# Minibinder mutants against a bacterial Fe-S metabolism associated domain-containing protein

The target was an Fe-S metabolism associated domain-containing protein from Bacteria.

Target sequence: MTDLPEKLAGTISNFETVDDPDFRSTMLIDYADRFQEVPERISTRPFPKDRQVPFCESEAYVWLEPLPDKKVKLHFAVENPSGISAKALAAVLDQTLSGLPPEEIAKVSPEIVYKLFGRNISMGKGQGLTALVTMVKTEAQKLASGSPEA

Starting binder sequence: SGKYFDKLSEDKVRQMGIRAFKRQLREGDEEFRKKVVELLSKLMKAKKDGDEEVFDEAAEEFREHFPEEFEEVMRQ

Folding the sequences together gives this model.
Amino acid sequence: MTDLPEKLAGTISNFETVDDPDFRSTMLIDYADRFQEVPERISTRPFPKDRQVPFCESEAYVWLEPLPDKKVKLHFAVENPSGISAKALAAVLDQTLSGLPPEEIAKVSPEIVYKLFGRNISMGKGQGLTALVTMVKTEAQKLASGSPEA
Amino acid sequence: SGKYFDKLSEDKVRQMGIRAFKRQLREGDEEFRKKVVELLSKLMKAKKDGDEEVFDEAAEEFREHFPEEFEEVMRQ
Repeated sequence: MTDLPEKLAGTISNFETVDDPDFRSTMLIDYADRFQEVPERISTRPFPKDRQVPFCESEAYVWLEPLPDKKVKLHFAVENPSGISAKALAAVLDQTLSGLPPEEIAKVSPEIVYKLFGRNISMGKGQGLTALVTMVKTEAQKLASGSPEA
Repeated sequence: SGKYFDKLSEDKVRQMGIRAFKRQLREGDEEFRKKVVELLSKLMKAKKDGDEEVFDEAAEEFREHFPEEFEEVMRQ
């Protein structure tokens, strides 16, 4: 997608190319298996409530770590052991958006959830997953518009 | 012609595609992940359509790029 960062657009294109639901599900599980929880240098349990994704049954959390050269590393936690979809989404976002400037990360759109998971996900699951993407977008927008430390 | 069509069921095609994608996700090259997805899609459509010539062509290309996963399902 010309409006999304290149790696994310490429990943979405792969999911859109797949016409087999079983293969799509397996791709998502493969991403979930690569999920890496937020390192202790960033946050330890209990995780702060202000990092929690609202309306998310998986109890997902989001951190954006500023890096040198105005780049950002994404970090996530998913407390629900059954939160495979949230882990898959987090792994996709980390793999495709980490290392970008916040202005680029802010281009992410909640609609990618339906492109990755398909349109038949439950309304509750859709709400939580889109809230996760929205939080990443909003936090990136804050970093992009924030005043540099003098 | 017809070399692979009757030997590779839909389930075997899915299995080799799954294994190849997982390896390419671990090993990091986007171009190979795209290749897996494109070939799997072509194989599944050709299988569904009964197009043996298109199927065998895609299967041969899969074997060339992902020989380990291909051989694994052929041995079953």

All structures and changes in binding described here came from prediction, not from measurement.

## L25E and L40Y

The mutant combining L25E and L40Y was predicted to bind far more weakly than the starting design, which remained the parent. Leu25, on the binder's first helix, had rested against the target's Asp30, Tyr31 and Arg34. Glutamate formed a salt bridge with Arg34 but brought its negative charge close to Asp30. On the second helix, Tyr40 kept leucine's contact with target Phe23 and added a hydrogen bond to target Asp20. Charge repulsion and lost nonpolar packing may have outweighed the new bonds, although neither mutation was tested alone.

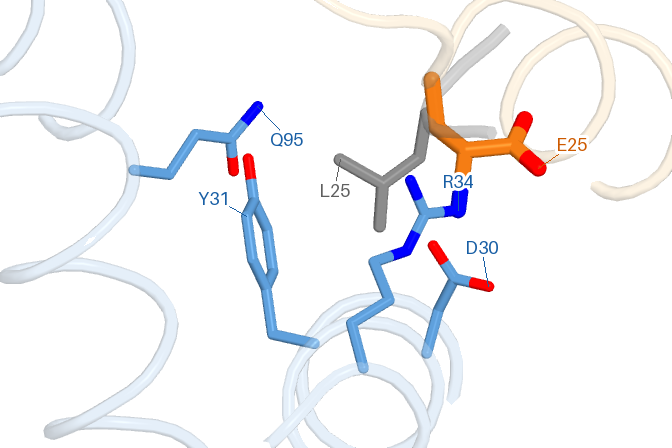
L25E beside target Asp30, Tyr31, Arg34 and Gln95, with the old side chain in gray, the new one in orange and target residues in blue. The close-ups each come from a single predicted structure, whose polar contacts are dashed; the description keeps to bonds found in a majority of the models.

## I18V and V37A

With I18V and V37A, the modelled interface deteriorated sharply. In the parent, Ile18 lay against the target's Phe23 and Thr26, and Val37 against its Asn14, Thr17 and Val18. Both mutations trimmed nonpolar side chains and plausibly left these surfaces poorly covered, but the mutant could not be placed reliably on the target.

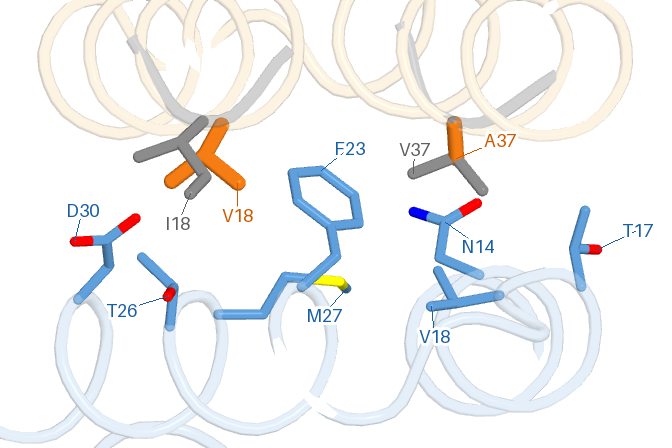
I18V and V37A laid onto the parent's pose, with target Asn14, Thr17, Val18, Phe23, Thr26, Met27 and Asp30.

## L25W and M44Y

Introducing L25W and M44Y was predicted to diminish binding greatly. Trp25 still met the target's Tyr31 and Arg34 and reached its Gln95, but gave up leucine's contact with Asp30. Tyr44 stayed against target Asp20, as methionine had, adding a hydrogen bond to it and a contact with target Val18. These contacts did not explain so large a setback, though the rings may have been too bulky to sit comfortably.

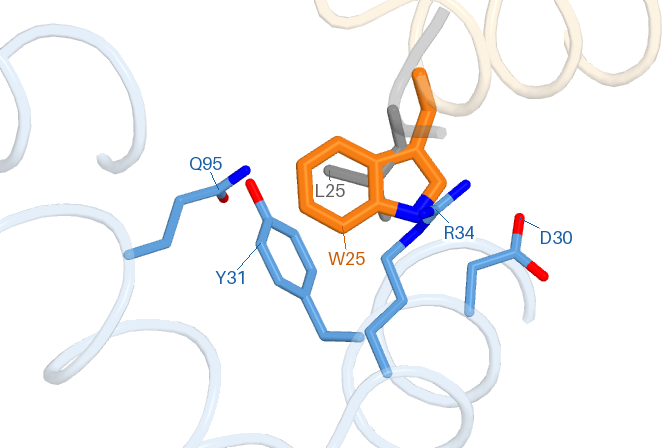
L25W among the target's Asp30, Tyr31, Arg34 and Gln95.

## R14Y

The single mutant R14Y was predicted to bind much more weakly than the parent. Arg14, on the first helix, had formed a salt bridge with Asp20 in a target loop. Neutral tyrosine could not reproduce that pairing, and no dependable bound arrangement emerged. The salt bridge therefore appeared to be an important anchor.

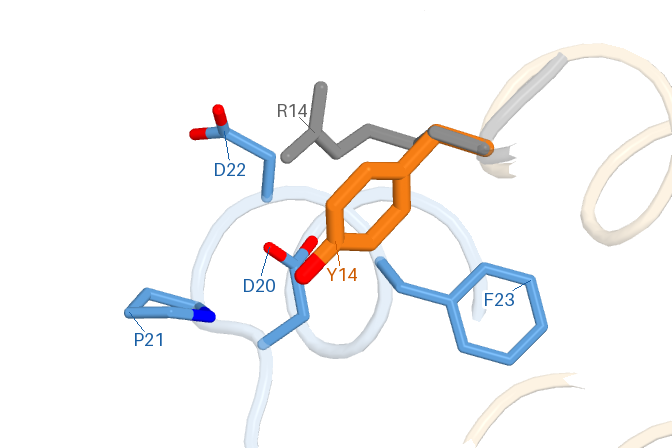
R14Y superimposed on the parent's pose, near target Asp20, Pro21, Asp22 and Phe23.

## G17P

The modelled interface deteriorated severely with G17P. The binder's Gly17 had only grazed target Phe23, and the mutant's position on the target was uncertain. Proline lacks the backbone amide hydrogen that helical bonding requires, so it may have distorted the first helix about a turn from Arg14.

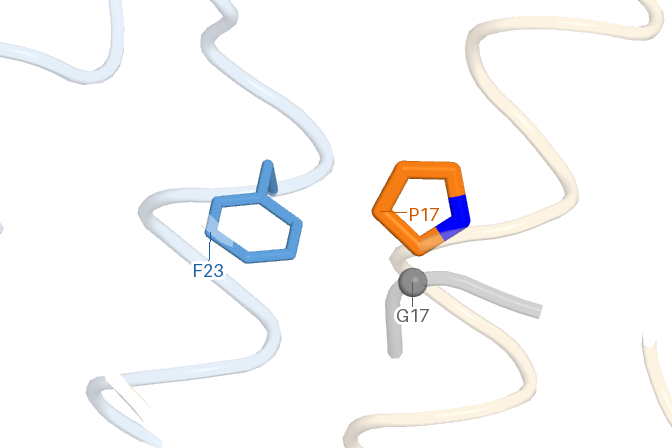
G17P next to the target's Phe23.

## I18H and K22R

Together, I18H and K22R were predicted to boost binding, and this mutant became the parent. His18 gave up isoleucine's contact with target Phe23, stayed against Thr26 and formed a hydrogen bond to Asp30. The binder's Arg22 lay against that same aspartate, as lysine had. Elsewhere, binder Glu10 no longer sat near the like charge of target Asp20, while binder Phe21 lost contact with Phe23. A hydrogen-bond donor probably suited this acidic surface, but the gain could not be assigned to either mutation.

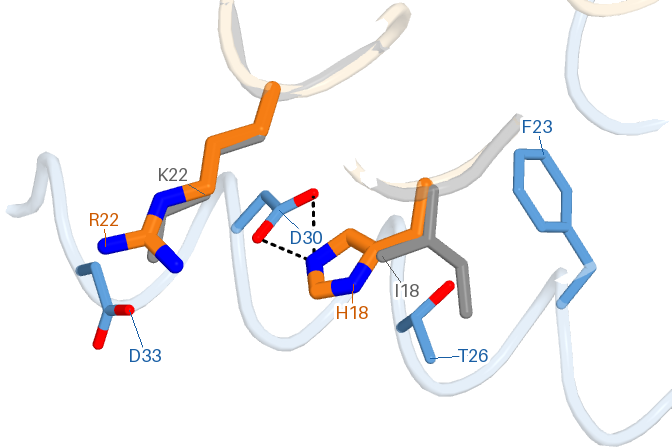
I18H and K22R with target Phe23, Thr26, Asp30 and Asp33.

## L40F

The modelled interface improved with L40F, which was carried forward. Leu40 had contacted the target's Phe23, whereas phenylalanine reached both Phe23 and Asp20. The binder's Arg22 also gained a salt bridge with target Asp30. The broad, flat ring probably filled the space beside the target's own aromatic side chain better than leucine had.

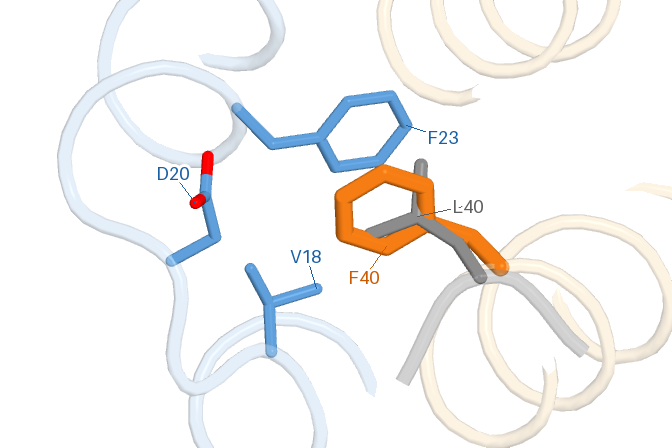
L40F facing target Val18, Asp20 and Phe23.

## H18K and R33Q

A mutant carrying H18K and R33Q was predicted to bind more tightly and replaced the parent. Lys18 lost histidine's hydrogen bond to target Asp30 but extended along the target's Thr26 and Phe23 to form a salt bridge with its Asp22. Gln33, like the arginine before it, only brushed the target. In addition, binder Glu30 paired with target Lys7, and Phe40 reached target Val18. Lysine's nonpolar stem and charged tip offered a plausible explanation, although its effect was not separated from that of R33Q.

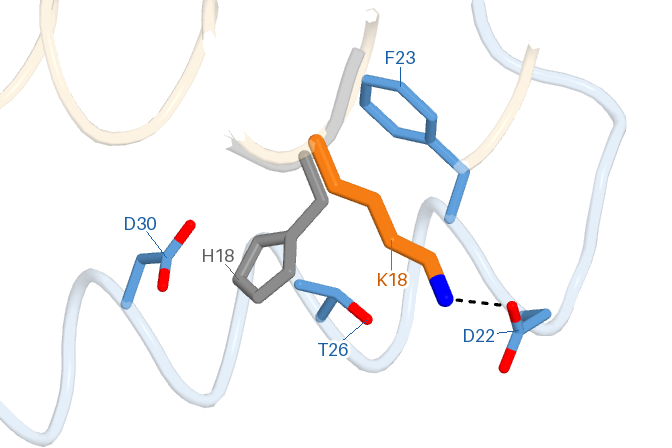
H18K alongside target Asp22, Phe23, Thr26 and Asp30.

## R22K and F32K

Predicted binding was essentially unchanged by R22K and F32K, and the parent was kept. Lys22 remained against target Asp30 without arginine's salt bridge, and neither residue at binder position 32 made lasting contact with the target. Unless the mutations offset each other, that salt bridge seemed to contribute little.

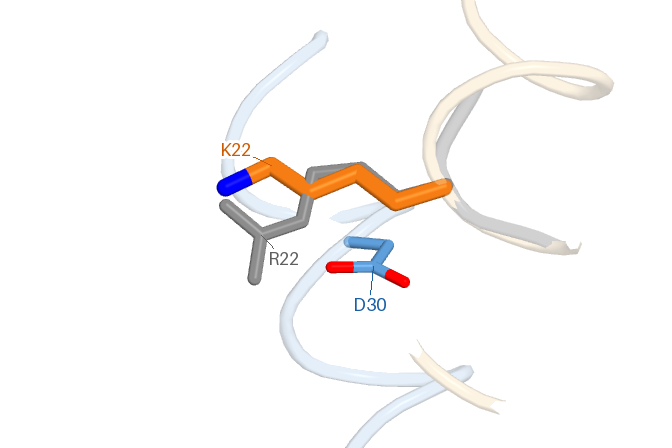
R22K beside the target's Asp30.

## V37R and E38Y

The pair V37R and E38Y was predicted to diminish binding drastically. The binder's Val37 had fitted against target Asn14, Thr17 and Val18, while Glu38 had scarcely reached Thr17. A long, charged arginine may have been hard to accommodate in valine's place. The mutant yielded no trustworthy complex, however, and a contribution from the tyrosine could not be excluded.

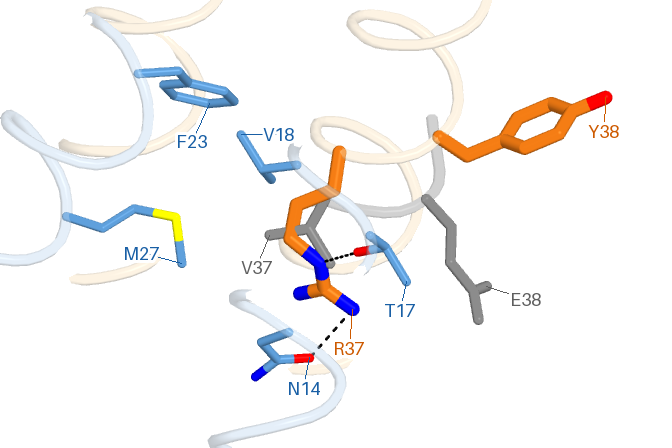
V37R and E38Y with target Asn14, Thr17, Val18, Phe23 and Met27.

## K34A and F40W

With K34A and F40W, the design was predicted to bind more weakly. Ala34 made the same marginal contact with target Asn14 as lysine, and Trp40 met the target's Val18, Asp20 and Phe23 just as phenylalanine had. The contacts thus left the decline unexplained. The larger indole may have fitted less well, or the lysine's charge may have been useful.

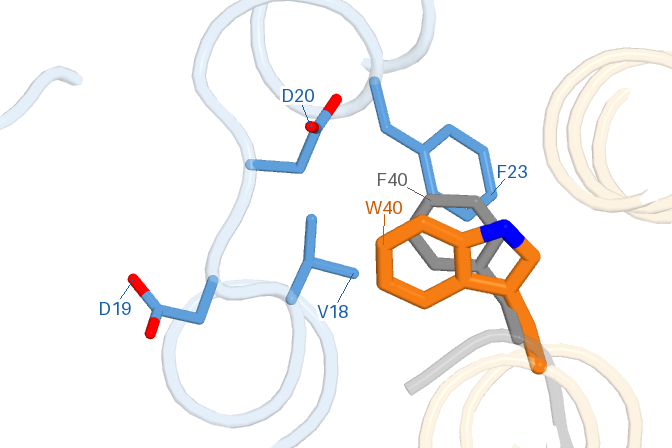
F40W near target Val18, Asp19, Asp20 and Phe23.

## R26E and V37T

The modelled interface held steady with R26E and V37T, and neither was retained. Binder position 26 only skimmed target Arg34, whichever charge it carried. Thr37 preserved valine's contacts with the target's Asn14, Thr17 and Val18. Because threonine has nearly the same branched shape as valine, the result suggested that this site could accept some polarity in a side chain of similar size.

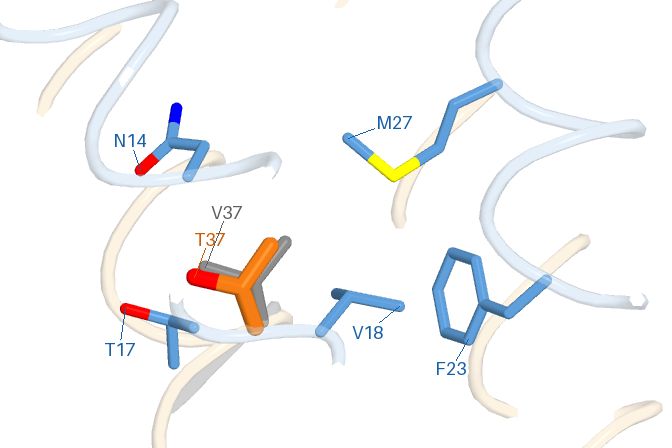
V37T amid target Asn14, Thr17, Val18, Phe23 and Met27.

## F21Y

The F21Y mutant was predicted to bind about as tightly as the parent, which stayed in place. Tyr21 kept phenylalanine's contacts with the target's Met27 and Tyr31, reached its Phe23 and hydrogen-bonded to Tyr31. Meanwhile, binder Ser41 lost a hydrogen bond to the backbone of target Thr17. The gains and the loss may have roughly cancelled.

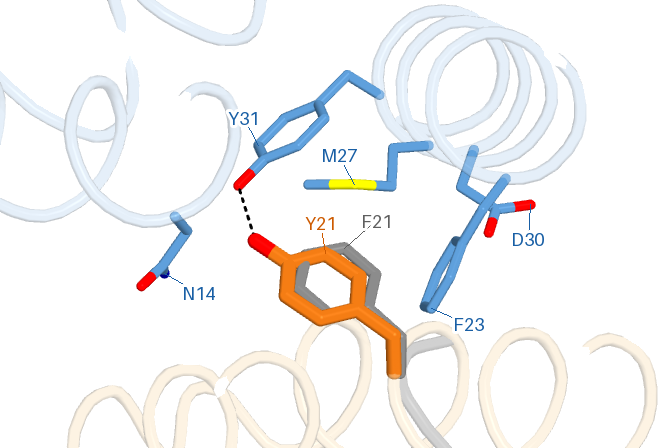
F21Y with target Asn14, Phe23, Met27, Asp30 and Tyr31.

## E30D

E30D made no appreciable difference to predicted binding and was not adopted. The binder's Glu30 had formed a salt bridge with target Lys7, which the shorter aspartate hardly reached. That pairing was probably worth little, as is common where water competes for charged groups.

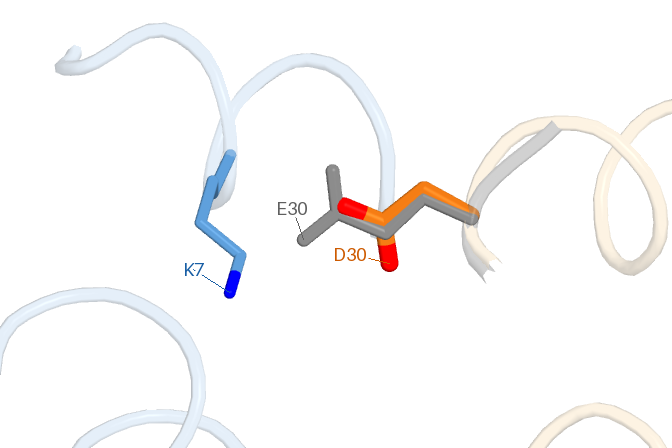
E30D opposite the target's Lys7.

## L25E and F40W

When L25E was combined with F40W, the modelled interface deteriorated markedly. Glu25 kept none of leucine's steady contacts with target Asp30, Tyr31 and Arg34, and Trp40 lost touch with target Val18. Along the binder's first helix, Phe21 shifted from Tyr31 to Asp30, Arg22 lost its salt bridge, and Gln24 engaged Asp30 and Arg34. F40W had fared less badly alongside K34A, and both mutants containing L25E did very poorly. This cast suspicion on the glutamate without isolating it.

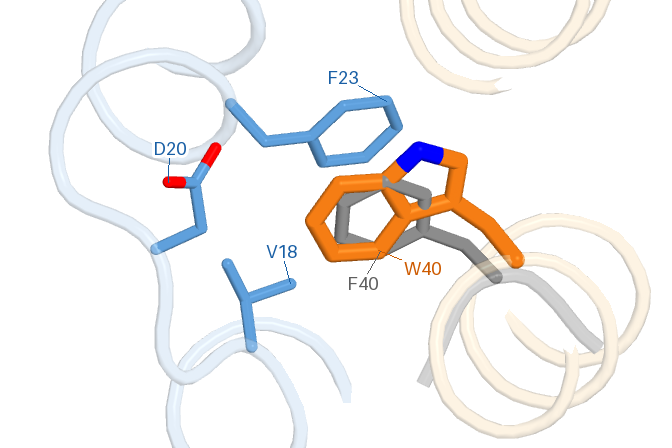
F40W beside target Val18, Asp20 and Phe23.

## K18F and F40R

The mutant bearing K18F and F40R was predicted to bind far more weakly. Phe18 retained contact with the target's Phe23 and Thr26 but forfeited the salt bridge to its Asp22. Arg40 gained a salt bridge with target Asp20 while losing contact with target Val18. The binder's Arg14 no longer nestled against Asp20, and Ser41 lost its hydrogen bond to the target backbone. The new arginine may have competed with Arg14, though either mutation could have driven the decline.

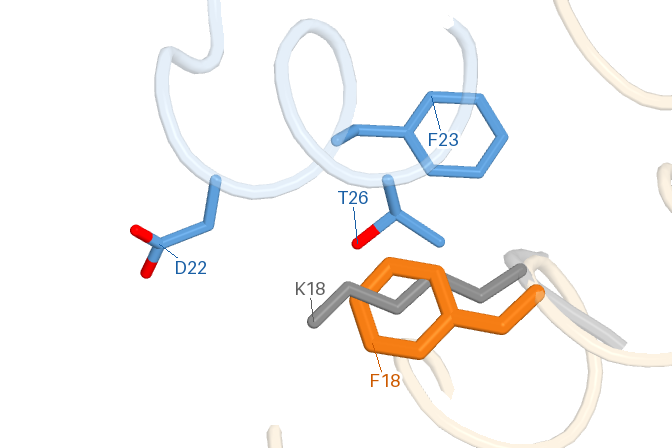
K18F next to target Asp22, Phe23 and Thr26.

## The final design: I18K, K22R, R33Q and L40F

The best design was the parent established by H18K and R33Q. It was predicted to bind far more tightly than the starting design, and its interface was modelled with confidence.

Final binder sequence: SGKYFDKLSEDKVRQMGKRAFRRQLREGDEEFQKKVVELFSKLMKAKKDGDEEVFDEAAEEFREHFPEEFEEVMRQ

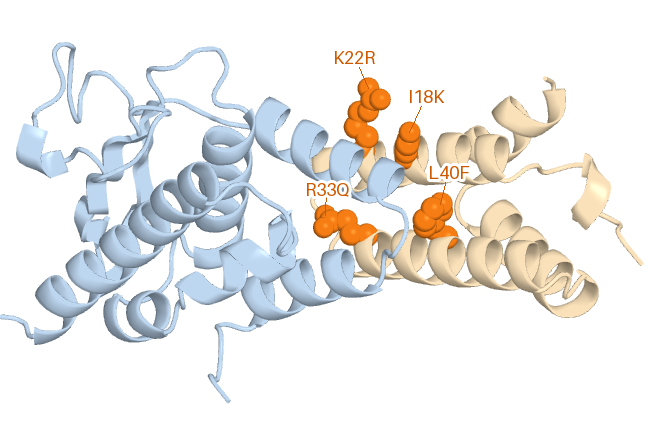
The whole final complex, with the target in pale blue, the binder in pale orange and the side chains changed by I18K, K22R, R33Q and L40F as orange spheres.

## What this target wanted from a binder

The predictions favored positive side chains on the first helix facing the target's aspartates, notably arginine at position 14 for Asp20 and probably lysine at 18 for Asp22. The salt bridges from binder positions 22 and 30 appeared dispensable.

They also favored well-fitted nonpolar side chains: phenylalanine at 40 against target Val18 and Phe23, an aromatic ring at 21 against Met27 and Tyr31, and leucine at 25 beside Tyr31 and Arg34. Position 37 accepted a small branched residue, either valine or threonine.

The predictions argued most directly against giving up Arg14 or placing proline at 17. Evidence from paired mutations also discouraged glutamate or tryptophan at 25, alanine or arginine at 37, and tryptophan or arginine at 40. An added hydrogen bond or salt bridge did not reliably improve the modelled interface when other contacts were lost along with it.